# Reviewing nanobody edits against a cupin barrel protein

An isoleucine on a strand, with an arginine and an aspartate nearby, gave this site its mix of greasy and charged surface. The target was the Cupin 2 conserved barrel domain-containing protein of Methylocella tundrae, and the binder was a nanobody. Nothing was measured experimentally; all structures and binding effects were computational predictions.

Target sequence: MSRCVRLYSGTDGQSHVEELEWPVGEKRPVRLVHIEESPPGSALDWHVAPCEQYVVTLLGMLEFTTRDGETFILAPGDVLLADDTTGSGHRWRLIDASPWRRMYVEFVRS

Starting nanobody: QVQLQESGGGLVQAGGSLRLSCAASGSVTSSTYMGWYRQAPGKQREFVAISFGNRERYAGSVKGRFTISRDNAKNTVYLQMNSLEPEDTAVYYCNVHKRFKSYWGQGTQVTVSA

Numbering runs sequentially along each chain, without an antibody scheme. Every edit was to the binder, and each mutant was built on and compared with the incumbent, the best design so far.

## Ser31Asn+Arg55Glu+Arg57Gly

Ser31 in CDR1 had no steady contact. In CDR2, Arg55 formed a salt bridge with target Asp78 and hydrogen-bonded to the Pro76 backbone, while Arg57 rested on target Met61. Adding these edits was predicted to weaken binding. No reliable pose emerged, though an acid facing Asp78 was a plausible liability.

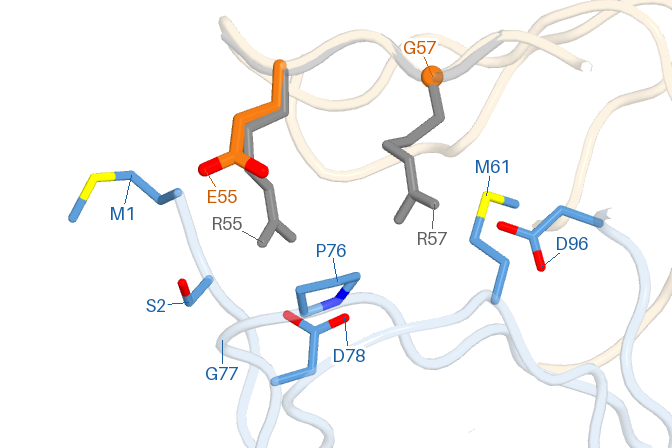
Arg55Glu and Arg57Gly overlaid on the earlier pose near target Met61, Pro76 and Asp78, with old side chains gray, new ones orange and target residues blue. Here and below, any dashes link polar atoms that lie close in one sampled model; a bond that most other predictions lack is treated as absent in the text.

## Tyr33Met+His97Gly+Phe100Met

Tyr33 in CDR1 packed against target Arg3 and Ile73, hydrogen-bonding to Asp78 and the Ile73 backbone. In CDR3, His97 lay on target Glu63, Thr71 and Ile73. Phe100 covered target Val17, Glu18, Glu19, Glu70 and Phe72, and paired backbones with Thr71. The edits seemed strongly unfavorable to modelled binding. The pose was uncertain, perhaps because so much ring packing vanished together.

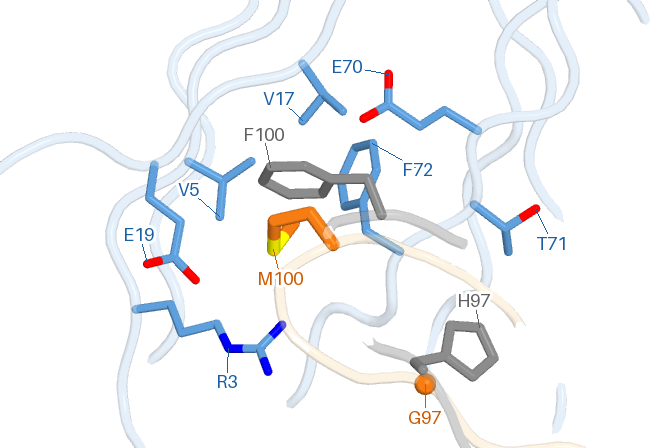
Phe100Met and His97Gly near target Val17, Thr71 and Phe72.

## Tyr33Phe+His97Asn+Phe100Trp

These edits revisited the same rings, which lay along target Thr71 to Ile73. This mutant was predicted to bind far less tightly. It could not be placed with confidence, so keeping aromatics at 33 and 100 was apparently insufficient.

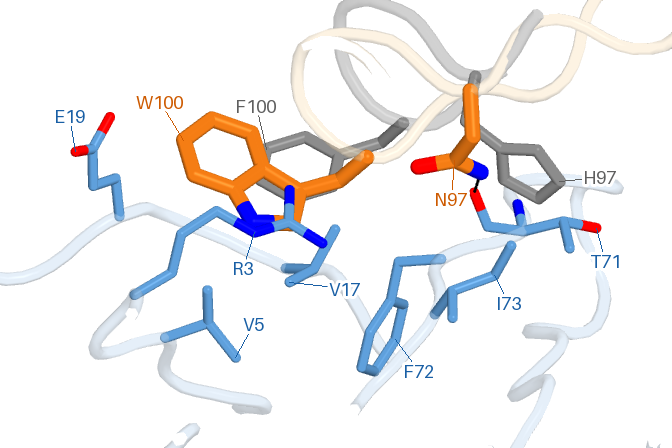
Phe100Trp and His97Asn near target Thr71, Phe72 and Ile73.

## Phe52Tyr+Arg55Glu+Arg57Gly

Phe52 in CDR2 touched target Ala75, Arg55 held Asp78 and Pro76, and Arg57 met Met61. The predicted outcome was essentially unchanged affinity, and the incumbent stayed. Glu55 and Gly57 only grazed the target, but Tyr52 kept Ala75 and hydrogen-bonded to the Met1 backbone. Binder Ile50 gained target Ile73, and binder Tyr58 paired backbones with target Ala97. These gains may have offset the lost salt bridge.

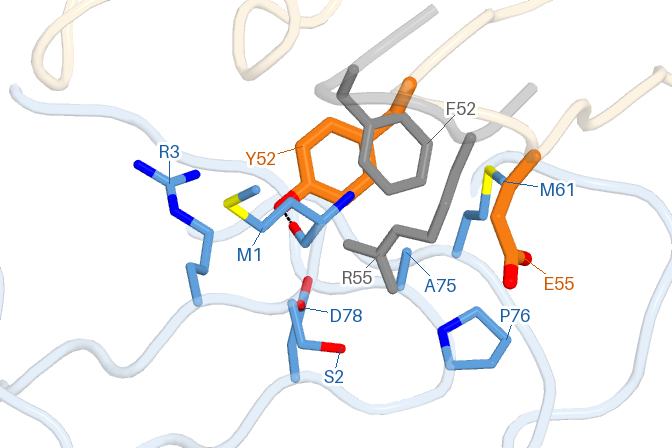
Phe52Tyr and Arg55Glu near target Met1, Ala75 and Asp78.

## Ser31Asn

Ser31, which lacked a steady partner, was edited alone. The edit spared predicted affinity and was not kept. Asn31 found no partner either, suggesting that the first mutant's loss came from its CDR2 edits.

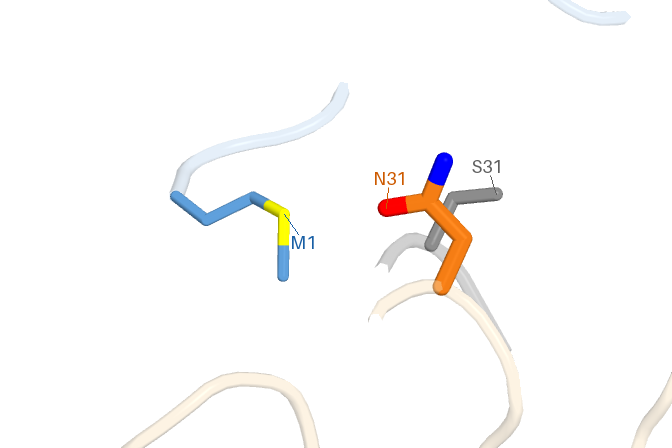
Ser31Asn near target Met1.

## Phe52Thr+Gly53Tyr+Phe100Tyr

Phe52 met target Ala75, neighboring Gly53 brushed Met1, and Phe100 covered the patch around Val17 and Phe72. Adding these edits was expected to make binding much weaker. Without a dependable pose, the loss could not be assigned to any one edit.

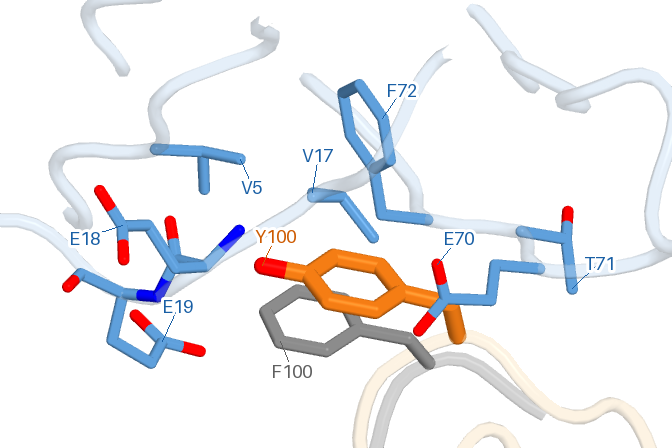
Phe100Tyr overlaid on the earlier pose near target Val17, Glu19 and Phe72.

## Glu56Ile

Glu56 in CDR2 made no lasting target contact. The edit seemed inconsequential for computed binding and was dropped. Ile56 also stayed clear of the target, probably explaining the indifference, although binder Phe52 slipped off target Ala75.

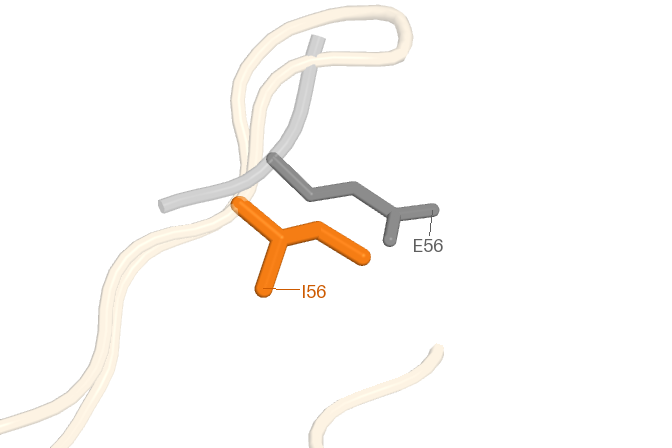
Glu56Ile, with no target residue close enough to draw.

## Gly53Leu+Arg55Tyr+His97Val

Gly53 skimmed target Met1, Arg55 bridged to Asp78, and His97 lay on Glu63, Thr71 and Ile73. This mutant was modelled as binding far less tightly. No trustworthy pose resulted; the lost charge, lost histidine ring and added bulk were all possible causes.

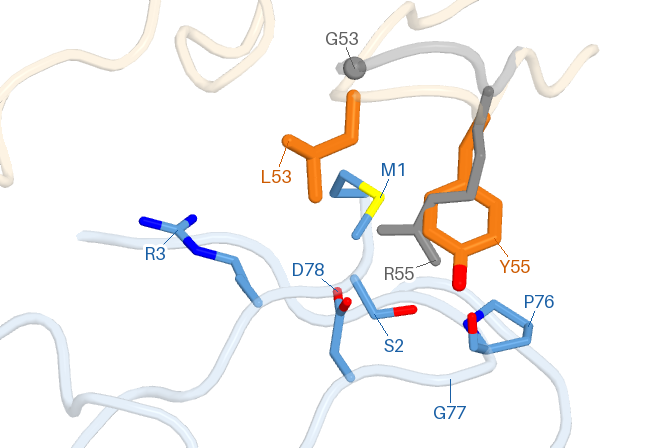
Arg55Tyr and Gly53Leu overlaid on the earlier pose near target Met1, Pro76 and Asp78.

## Phe100Trp

Phe100 sat against target Val17 to Glu19, Glu70 and Phe72. The predicted outcome of this lone edit was a large loss of affinity. The pose became uncertain. The larger indole may not have fitted while preserving the backbone bond to target Thr71, and this edit could account for the earlier Trp100 mutant's loss.

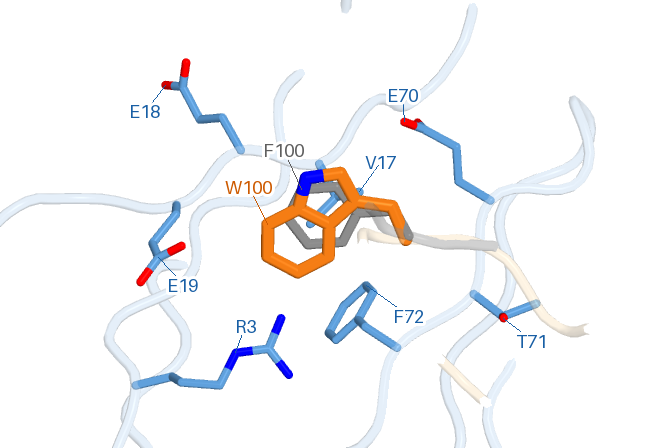
Phe100Trp near target Val17, Glu19, Thr71 and Phe72.

## Tyr33Pro+Arg57Gly+Lys101Arg

Tyr33 engaged target Arg3, Ile73 and Asp78, Arg57 rested on Met61, and Lys101 in CDR3 grazed Thr71. Together the edits greatly boosted predicted affinity, and this mutant became the incumbent.

Pro33 kept only target Ile73, while Gly57 and Arg101 made glancing contacts. Binder Ile50 and Phe52 now also packed on Ile73. Framework Tyr37 hydrogen-bonded to target Glu63, which binder His97 had left. Removing bulky side chains may have let the surfaces settle closer, but no edit was isolated.

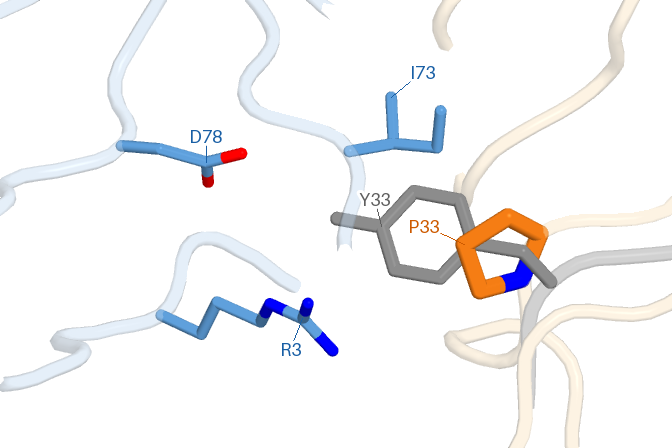
Tyr33Pro near target Arg3, Ile73 and Asp78.

## Ser31Lys+Tyr58Ser+Arg101Met

Ser31 now brushed target Met1, Tyr58 in CDR2 paired backbones with Ala97, and Arg101 grazed Thr71. Adding these edits was predicted to make binding much weaker. Ser58 kept the backbone bond, Lys31 reached target Met1, and Met101 stayed peripheral. However, binder Pro33 lost target Ile73, Phe47 lost its packing on Asp96, and Arg55 its packing on Pro76, suggesting a shifted fit.

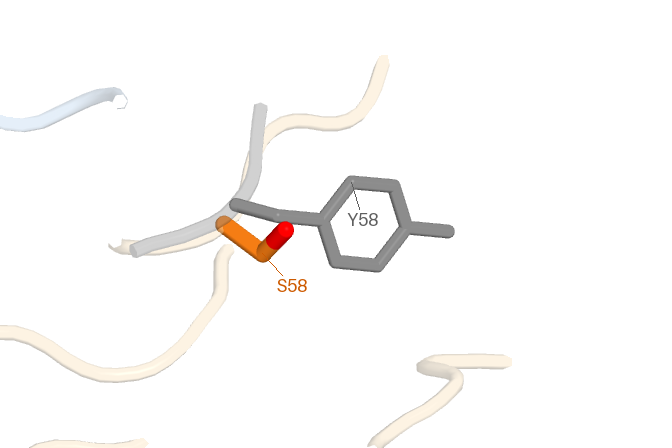
Tyr58Ser, with no target residue close enough to draw.

## Phe52Tyr

Phe52 now packed against target Arg3, Ile73 and Ala75. The edit seemed favorable to predicted binding and was carried into the incumbent. Tyr52 retained Ile73 and Ala75 and hydrogen-bonded to target Arg3 and Asp78, although binder Tyr37 lost its bond to target Glu63. A hydroxyl can both donate and accept hydrogen bonds, so it probably suited the charged pair that binder Tyr33 once touched.

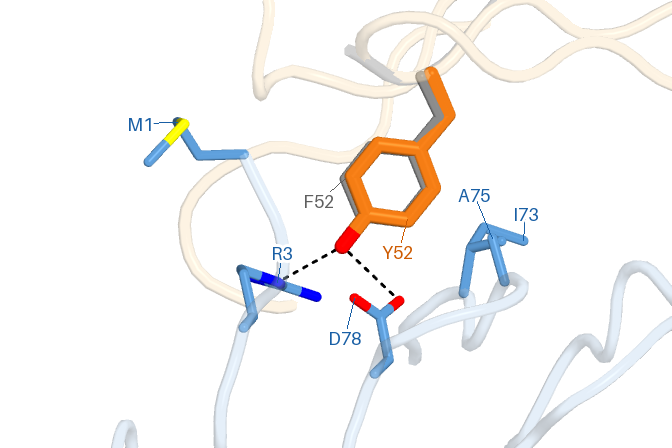
Phe52Tyr near target Arg3, Ile73, Ala75 and Asp78.

## Pro33Val+Tyr52Glu+Phe100Arg

Pro33 touched target Ile73, Tyr52 linked Arg3 and Asp78, and Phe100's patch now included Val5. This mutant was computed to bind far less tightly. It had no convincing pose, plausibly because charges replaced rings that had covered nonpolar surface.

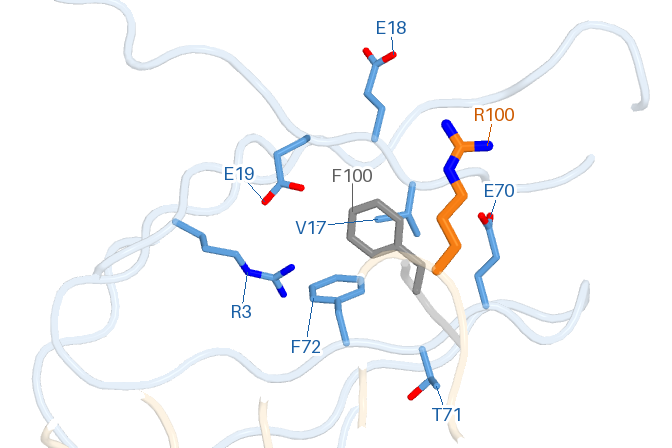
Phe100Arg overlaid on the earlier pose near target Val17, Glu19 and Phe72.

## His97Ser

His97 lay along target Thr71, Phe72 and Ile73. The predicted outcome was a loss of affinity. Ser97 scarcely reached those residues, and binder Arg101 lost a hydrogen bond to the target's Gly69 backbone. Serine was probably too small to cover the strand.

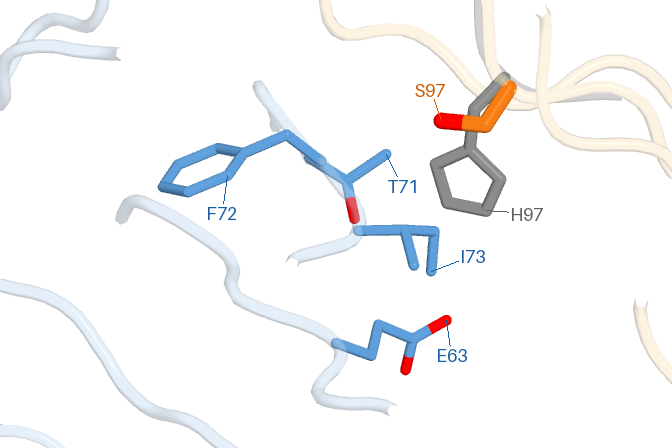
His97Ser near target Glu63, Thr71, Phe72 and Ile73.

## Gly57Pro

Gly57 lightly touched target Met61 and Asp96. The edit compromised predicted affinity. Pro57 packed on both, but binder Tyr58 lost its backbone bond to target Ala97, Tyr52 its bond to Arg3, and Ile50 its contact with Ile73. Filling this space apparently displaced neighboring contacts.

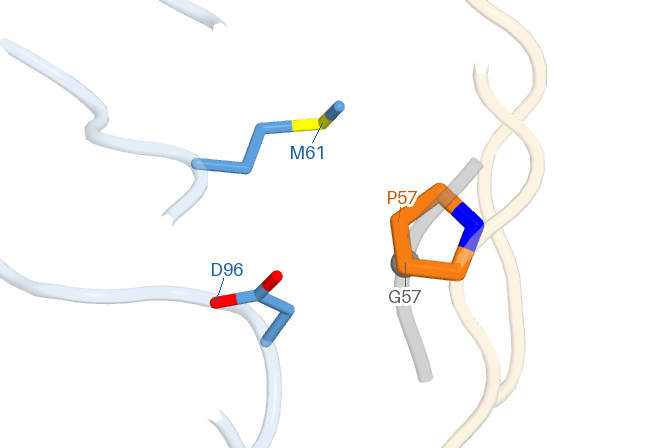
Gly57Pro near target Met61 and Asp96.

## Gly57His

The same glycine, beside target Met61 and Asp96, was given an imidazole side chain. Adding it was expected to make binding much weaker. His57 packed on Met61 and hydrogen-bonded to Asp96, yet binder Tyr58 and Tyr52 again lost their bonds to target Ala97 and Arg3. The starting design, with Arg57, had also lacked the Ala97 bond, suggesting that side chains here obstructed backbone pairing.

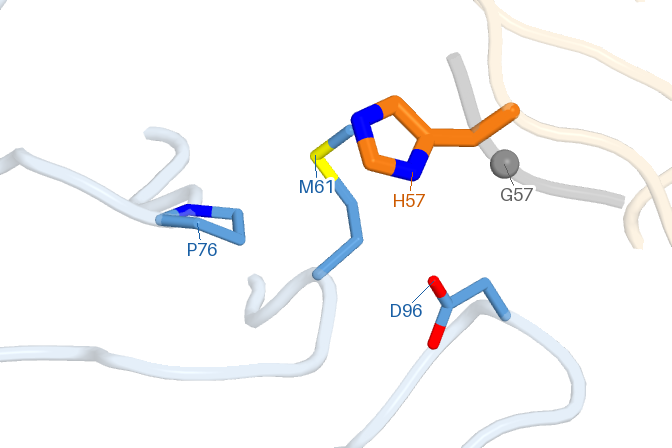
Gly57His near target Met61, Pro76 and Asp96.

## Tyr52Met+Arg55Glu+Tyr58Asn

Tyr52 bonded to target Arg3 and Asp78, Arg55 to Asp78 and Pro76, and Tyr58 to the Ala97 backbone. These edits seemed strongly unfavorable to modelled binding. Asn58 preserved the backbone bond and Met52 packed on target Met61, Ile73 and Ala75, but Glu55 made only faint contact. Losing the polar bonds around Asp78 was the likely cost.

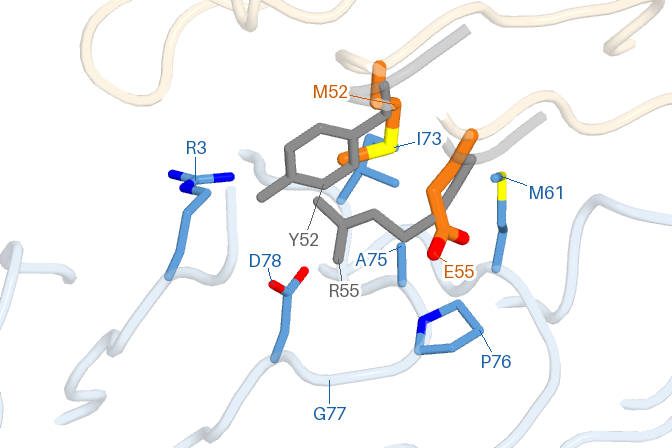
Tyr52Met and Arg55Glu near target Arg3, Ile73, Pro76 and Asp78.

## The final design and the site's preferences

The overall best carried Tyr33Pro+Phe52Tyr+Arg57Gly+Lys101Arg. It had a confidently modelled interface and was predicted to bind far better than the start.

Final sequence: QVQLQESGGGLVQAGGSLRLSCAASGSVTSSTPMGWYRQAPGKQREFVAISYGNREGYAGSVKGRFTISRDNAKNTVYLQMNSLEPEDTAVYYCNVHKRFRSYWGQGTQVTVSA

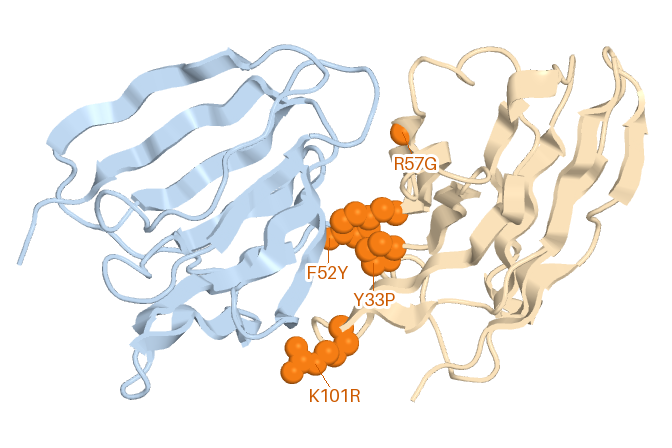
The final complex, with the target pale blue, the binder pale orange and side chains differing from the start as orange spheres.

The predictions favored covering target Ile73 with binder Pro33, Ile50, Tyr52 and His97, and putting phenylalanine at binder position 100, against the Val17 and Phe72 patch. Target Arg3 and Asp78 suited the Tyr52 hydroxyl, with binder Arg55 supplying a salt bridge to Asp78, although that arginine was never tested alone. Glycine at 57 appeared to leave room for position 58 to pair backbones with target Ala97. At the edges, binder Phe47 rested on target Ile95 and Asp96, and binder Arg101 bonded to the Gly69 backbone.

Single edits at 31 and 56 offered no predicted gain. The predictions argued against tryptophan at 100, serine at 97, proline or histidine at 57, and stripping the polar partners from target Asp78.